Tuning a nanobody against a plasmid stabilization protein

The surface this nanobody covers has two main parts: a loop in the middle of the target's sequence, and a loop and helix near its C-terminus. Both mix acidic side chains with greasy ones. The target is a plasmid stabilization protein from Pseudomonadota. Every structure and binding effect described here comes from a computer model's assessment of the interface, and none is measured.

Target sequence: MELIFARLAQAEIDEARRYYERQQRGLGDEFLREASLSAKRIREQPLAWQVEIEPVRRFLFNRFPYKMLYAIREERIVVLAVAHQHRDPEYWVDRIVA

Starting nanobody: EVQLVESGGGLVQPGGSLRLSCTTSTSLSGLTYVGWYRQAPGKQRELVASIFRKGVLIYADSMKGRFTISRDNARNTVFLEMNNLTTEDTAVYYCNAIRWDGGGQKTNYWGQGTQVTVSS

The two are predicted to dock like this:
């Protein structure tokens, strides 16, 4: 099953990478590595991960307080957001229907 | 503690319509999400439709065009209008609400359910 990143989810990855790189050299690359691994795990087992709010599922990062939010649409996996775990869902819910 | 009370279920003939109501014990503005789920005999509970506090509406693909979710904030009530019902819509319909606590935790609240039976 194909996995794609919505434009805003990709922008969130890029923003987080820049933020962590400013905190410590190389930390942004670690964030990118974890984002890549998370996407791989989701693609391999799209129904294995916990439901956040139907129809959106979540994959929690290990080293970073982030989660990857995705839904399955028309035989594709769409990553809707890469969000800090404490953010209110209202900021990404519009993306479910976009 | 949030309490949810469903009403409006019943027996209806195929092609008929029903309106379900879910009344919440707290203001809808304090709930991130209110949704309708259903569970038919021998099947898993499935999403039917939901409405987020900011007004985003979600419909399951199989209900698209036949069901409408809406709300009345003054009465703390969320509605599900169901049209063109078939026997496949027979199920217990449950109201669900979610409150986020601001620390990344959510609390789910469920009603007791209301039976909808579509039979000739």
């Amino acid at each position: 099953m194909e996995l794609i990143f919505a434009r805003l989810a990709q922008a969130e990855i890029d923003e987080a990478r820049r933020y962590y790189e400013r905190q410590q050299r190389g930390l942004g690359d670690e964030f990118l590595r974890e984002a890549s691994l998370s996407a791989k795990r989701i693609r391999e087992q799209p129904l294995a991960w916990q439901v956040e709010i139907e129809p959106v599922r979540r994959f929690l990062f290990n080293r970073f307080p982030y989660k990857m939010l995705y839904a399955i649409r028309e035989e594709r996996i769409v990553v809707l957001a890469v969000a800090h775990q404490h953010r209110d869902p209202e900021y990404w819910v519009d993306r479910i229907v976009a | 503690e949030v309490q949810l009370v469903e009403s409006g279920g019943g027996l209806v003939q195929p092609g008929g319509s029903l309106r379900l109501s879910c009344t919440t014990s707290t203001s809808l503005s304090g709930l991130t999400y209110v949704g309708w789920y259903r569970q038919a005999p021998g099947k898993q509970r499935e999403l039917v439709a939901s409405i987020f506090r900011k007004g985003v509406l979600i419909y399951a693909d199989s209900m698209k065009g036949r069901f409408t979710i809406s709300r009345d904030n003054a009465r703390n009530t969320v509605f599900l209008e169901m049209n063109n019902l078939t026997t496949e819509d027979t199920a217990v319909y449950y109201c669900n609400a979610i409150r986020w606590d601001g620390g990344g935790q959510k609390t789910n609240y469920w009603g007791q359910g209301t039976q909808v039976t579509v039979s000739s």

Residues are numbered sequentially along each chain, without an antibody numbering scheme. Each step changes the baseline, the best design so far, and is compared with it.

Predicted binding after Arg53Lys, in CDR2, remains comparable. The binder's arginine forms salt bridges with the target's Asp88 and Glu90, while lysine keeps the charge but only rests against Glu90. Those bridges appear dispensable here, and the baseline stays as it is.

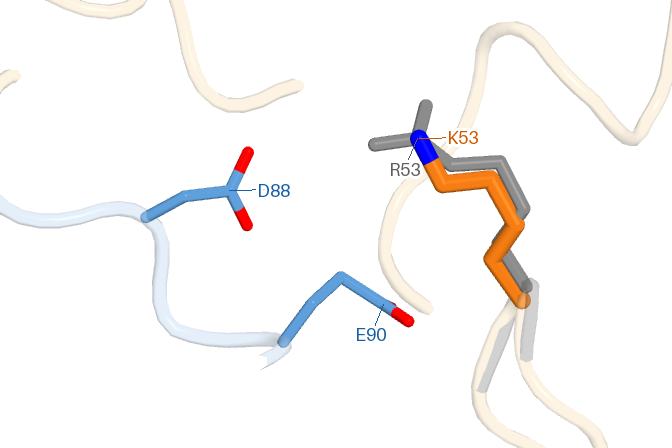
Arg53Lys beside the target's Asp88 and Glu90, with the old side chain gray, the new one orange and target residues blue, as in all close-ups. Throughout, dashed lines are the polar contacts of just the one model drawn; the text goes by what most predictions agree on, which may be fewer bonds.

Tyr33Pro, placed in the baseline's CDR1, shifts predicted binding favorably. Either ring lies against the target's Ile53, but with proline present, the binder's Thr32 and the backbone of its Arg53 gain hydrogen bonds to the target's Glu90. Arg53 loses its salt bridge there. Proline restricts the backbone and may set the loop in a helpful shape. The change is carried forward.

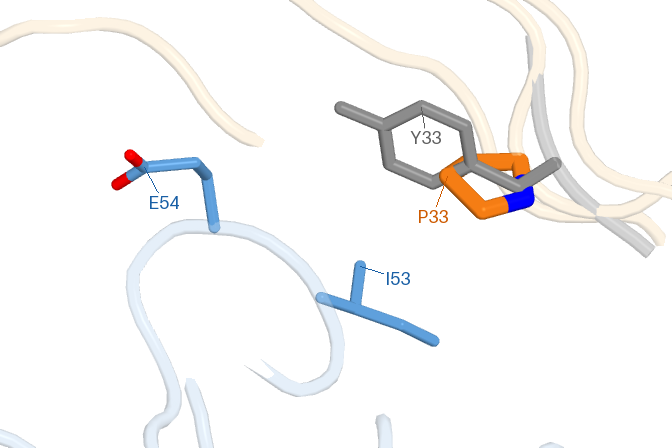
Tyr33Pro with the target's Ile53 and Glu54.

With Gly104Thr, in CDR3, the modelled association seems to improve. Glycine only grazes the target's Gln85 and His86. Threonine sits against the target's Leu60 and Gln85, and its backbone hydrogen bonds to the target's Arg58. A small branched side chain plausibly anchors the loop to this strand, and it joins the baseline.

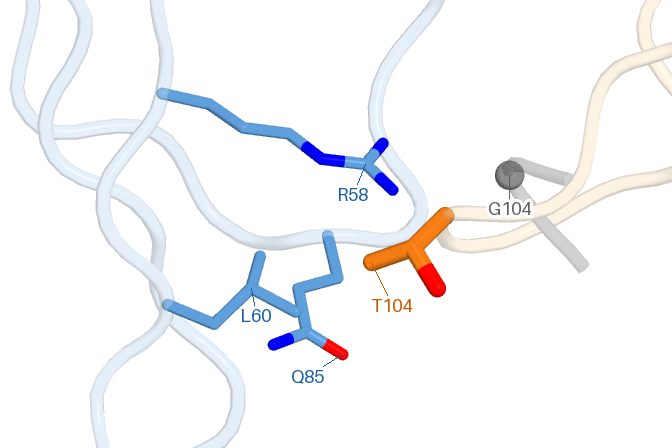
Gly104Thr near the target's Arg58, Leu60 and Gln85, with the old binder laid onto the new pose.

Predicted binding after Phe52Lys + Lys54His + Val56Ile deteriorates sharply. In the baseline, these CDR2 residues cover the target's Ile53 and Val93 and engage its Glu90 and Asp94. The model cannot place the variant reliably, so there are no new contacts to read and no single change to blame.

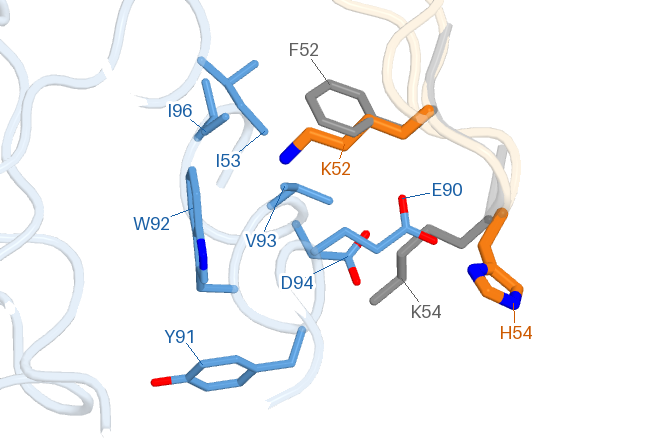
Phe52Lys and Lys54His near the target's Ile53, Glu90, Val93 and Asp94, with the variant laid onto the earlier pose.

Gly103Tyr, in CDR3, shifts predicted binding unfavorably. Where glycine brushes the target's Lys67, Gln85 and His86, tyrosine leans on His86, but the binder's Thr104 comes away from the target's Leu60. The loop may need glycine's flexibility to seat its neighbor, so glycine stays.

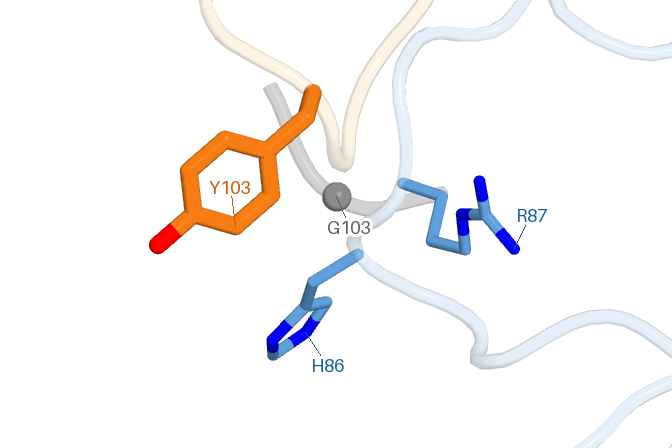
Gly103Tyr beside the target's His86 and Arg87, with the old binder laid onto the new pose.

With Phe52Tyr, the computed association seems to deteriorate greatly. The binder's ring still meets the target's Ile53 and Val93 and now touches Glu90, while the binder's Lys54 loses contact with that same Val93. The contacts hardly explain so large a drop, though a polar hydroxyl may be costly on this greasy patch.

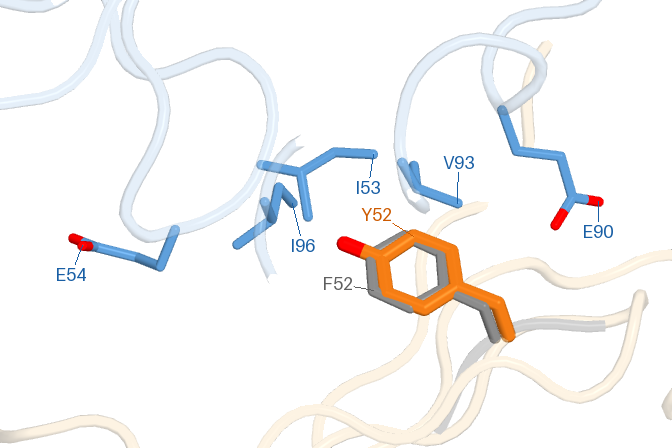
Phe52Tyr among the target's Ile53, Glu90, Val93 and Ile96.

Predicted binding after Arg53Ile + Lys54Arg + Trp100Ile falls steeply. The original CDR2 pair forms salt bridges with the target's Glu90 and Asp94, and the CDR3 tryptophan spreads over its Glu52, Ile53 and Pro89. The variant has no trustworthy placement. Removing a charge and a broad ring together may be too much, but the effects cannot be separated.

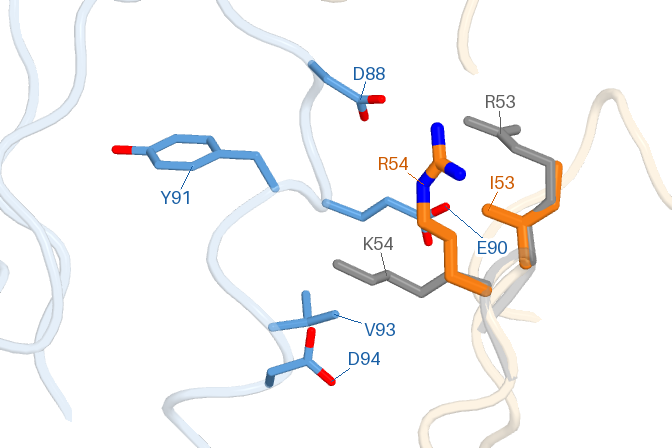
Arg53Ile and Lys54Arg near the target's Asp88, Glu90 and Asp94, with the variant laid onto the earlier pose.

Thr32Asn, in CDR1, moves predicted binding strongly in the unfavorable direction. Asparagine keeps a hydrogen bond to the target's Glu90 but lacks threonine's snug contact with it, and the backbone of the binder's Arg53 loses its own bond to that glutamate. Shape seems to matter here as well as hydrogen bonding.

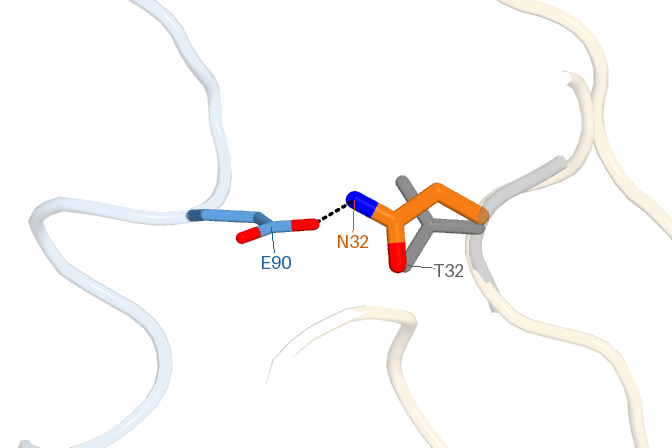
Thr32Asn next to the target's Glu90.

With Pro33Tyr + Trp100Tyr + Gly103Arg, the modelled association seems to weaken. The restored Tyr33 still meets the target's Ile53. The binder's Tyr100 hydrogen bonds to the target's Glu52 instead of lying against it, and its Arg103 reaches the target's His86 and Asp88. Meanwhile, the backbones of binder residues 53 and 54 lose their hydrogen bonds to the target's Glu90. Undoing the proline could contribute, but all three changes are rejected together.

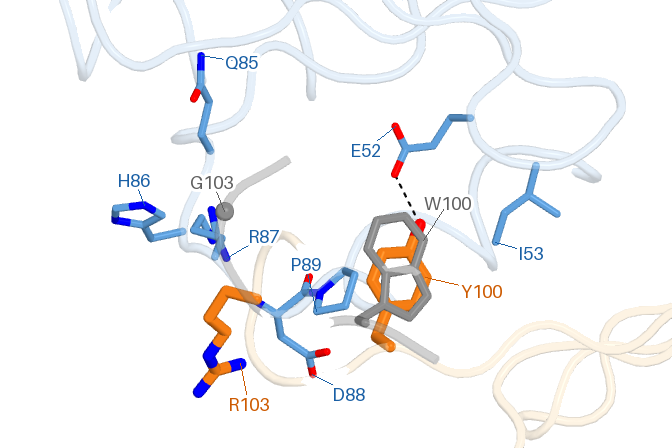
Trp100Tyr and Gly103Arg with the target's Glu52, Ile53, His86, Asp88 and Pro89.

Predicted binding after Val34Thr + Val56Ser + Leu57Lys improves. The binder's Val56 rests on the target's Val93 and Asp94, whereas serine hydrogen bonds to Asp94, a natural partner for a hydroxyl. Binder position 34 in CDR1 has no lasting target contact either way, and position 57 in CDR2 gives up a faint touch on the target's Val97. The serine offers the most visible explanation, but it is not tested alone. All three enter the baseline.

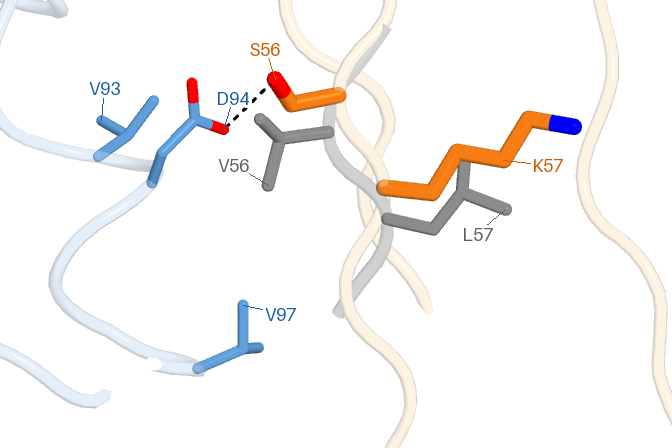
Val56Ser and Leu57Lys near the target's Val93, Asp94 and Val97.

Gly103Ala shifts predicted binding very unfavorably. Alanine settles against the target's Gln85 and His86 and makes a backbone hydrogen bond to its Lys67. However, the binder's Thr104 leaves the target's Leu60, and the binder's Lys106 loses its bond to the backbone of the target's Glu52. Since even a methyl group is costly, backbone freedom is a likelier explanation than bulk alone.

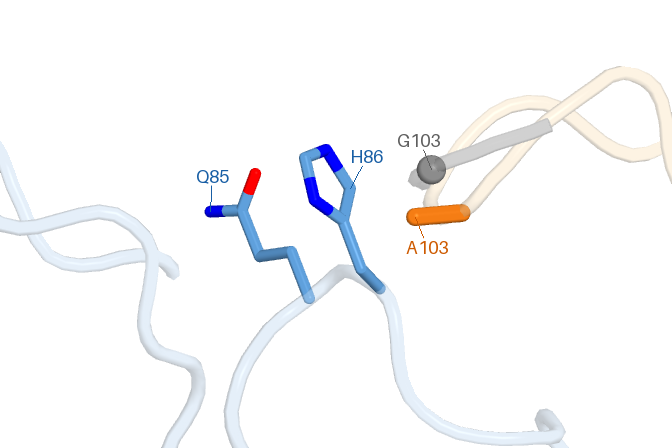
Gly103Ala beside the target's Gln85 and His86.

With Thr32Asp + Ile58Val + Gly103Pro, the computed association seems to deteriorate badly. The binder's Asp32 gives up threonine's hydrogen bond to the target's Glu90 and puts a negative charge near its Asp88. The shorter Val58 in CDR2 touches the target's Val93 instead of Ile96, and Pro103 meets the target's His86. New framework bonds to the target's Glu54 do not compensate. Charge repulsion, shorter reach and a stiffer loop could each play a part.

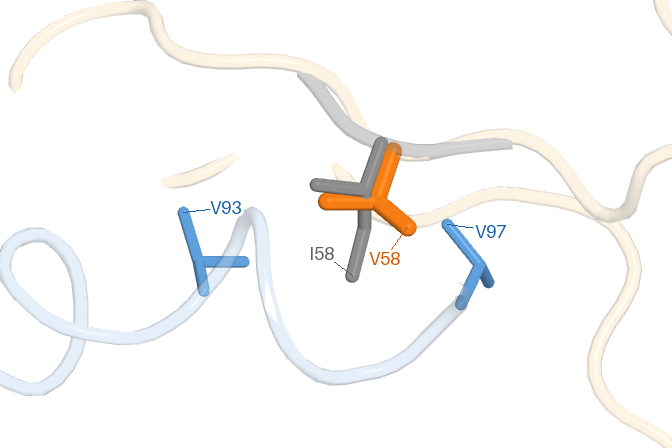
Ile58Val near the target's Val93 and Val97, with the old binder laid onto the new pose.

Predicted binding after Phe52Gln drops heavily. Glutamine keeps contact with the target's Glu90 and Val93 but no longer reaches its Ile53, and the binder's Lys54 loses its hold on Glu90. Together with the tyrosine result, this suggests that the site prefers a wholly nonpolar ring.

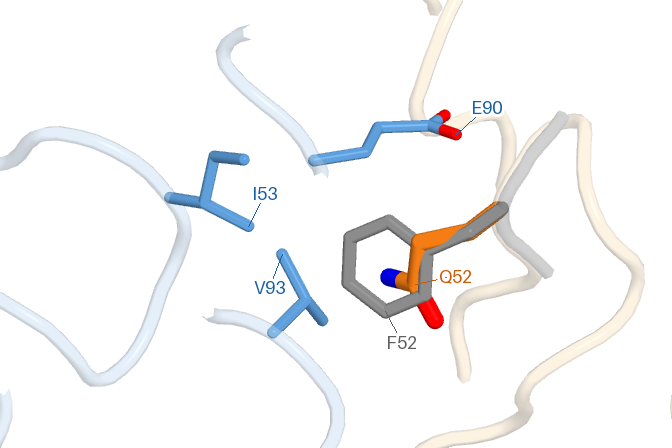
Phe52Gln with the target's Ile53, Glu90 and Val93.

Thr104Gly, which undoes an earlier change, shifts predicted binding unfavorably. The backbone hydrogen bond to the target's Arg58 and the contact with its Leu60 disappear, leaving only glancing contact with Arg58 and Gln85. The binder's Arg53 regains a salt bridge with the target's Glu90, apparently too little to make up the loss. Threonine stays.

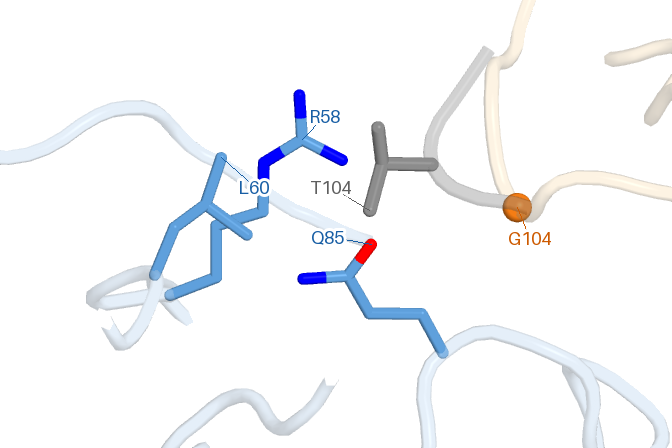
Thr104Gly near the target's Arg58, Leu60 and Gln85.

With Ile58Ala, the modelled association seems to weaken greatly. The binder's isoleucine lies against Ile96 on the target's helix, while alanine is too short to keep any steady contact. Losing this nonpolar pairing probably accounts for the drop.

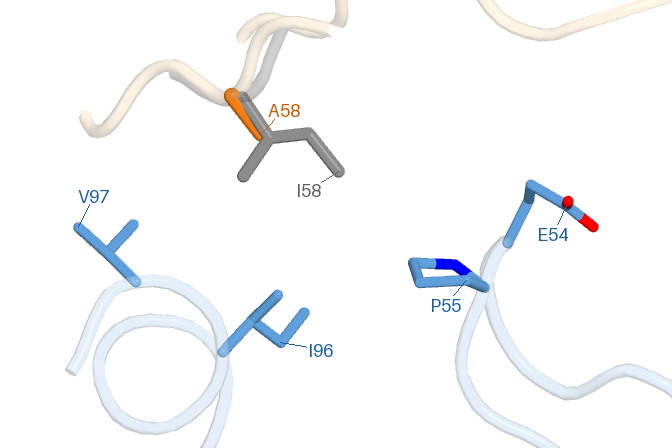
Ile58Ala facing the target's Glu54, Pro55, Ile96 and Val97.

Predicted binding after Ile98Tyr, in CDR3, deteriorates. Isoleucine only skims the target's Glu52 and Ile53, and tyrosine makes fuller contact with Ile53. Nearby contacts rearrange, with the binder's Phe52 trading the target's Glu90 for Pro89. The larger ring may disturb its neighbors, but the contacts give no clear cause.

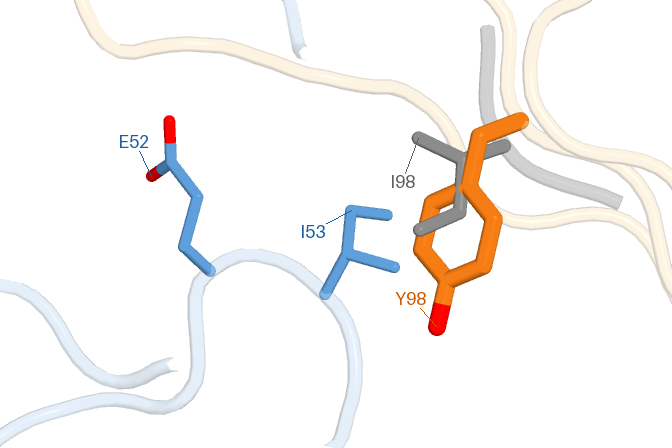
Ile98Tyr beside the target's Glu52 and Ile53.

Lys54Asn shifts predicted binding far in the unfavorable direction. The binder's backbone still hydrogen bonds to the target's Glu90, but the short, neutral asparagine loses lysine's side-chain contact there and its salt bridge with the target's Asp94. The binder's Thr104 also slips off the target's Leu60. Both length and positive charge seem useful here, so lysine stays.

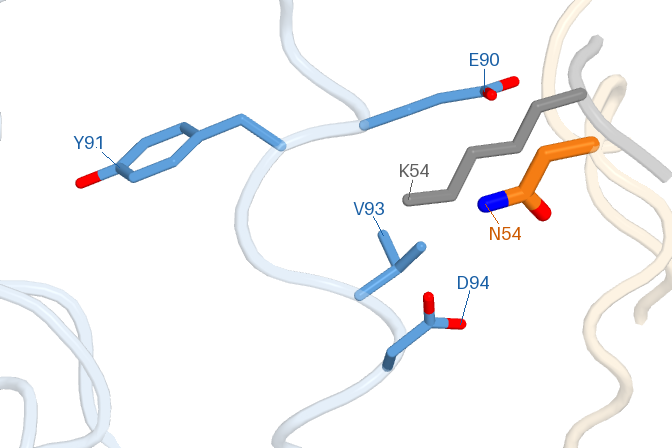
Lys54Asn with the target's Glu90, Val93 and Asp94.

The best design overall carries Tyr33Pro + Val34Thr + Val56Ser + Leu57Lys + Gly104Thr. It is predicted to bind far better than the starting nanobody, and the model is confident in its interface.

Final nanobody: EVQLVESGGGLVQPGGSLRLSCTTSTSLSGLTPTGWYRQAPGKQRELVASIFRKGSKIYADSMKGRFTISRDNARNTVFLEMNNLTTEDTAVYYCNAIRWDGGTQKTNYWGQGTQVTVSS

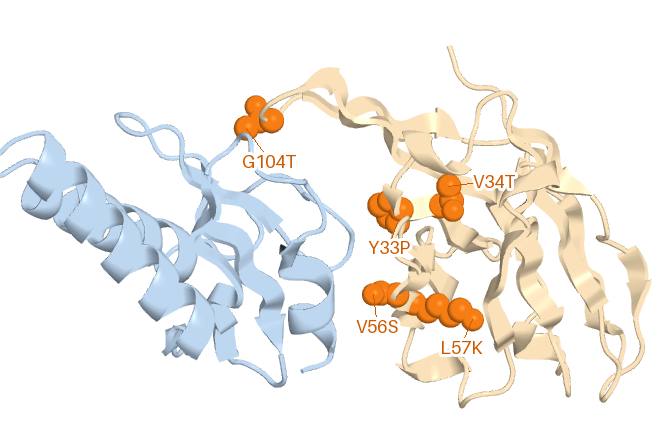
The final complex, with the target pale blue, the binder pale orange and side chains that differ from the start as orange spheres.

The predictions favor a binder that meets this target's greasy spots with well-fitted nonpolar side chains: Phe52 across the target's Ile53 and Val93, Ile58 against its Ile96, and Pro33 beside its Ile53. The binder's Trp100 also covers the target's Ile53 and Pro89, though it is never changed alone. For the target's acids, they favor Thr32 against Glu90 and a long, positive Lys54 reaching Asp94, with Ser56 as a plausible second partner. In CDR3, they favor a flexible Gly103 followed by Thr104, which engages the target's Arg58, Leu60 and Gln85.

On the binder, the predictions argue against polar groups at position 52, a short neutral residue at 54, a trimmed side chain at 58, tyrosine at 98 and replacing glycine at 103. Asparagine is disfavored at 32, and an acid there is suspect so close to the target's Asp88. Added contacts are a poor guide when they come at the expense of those already holding the interface.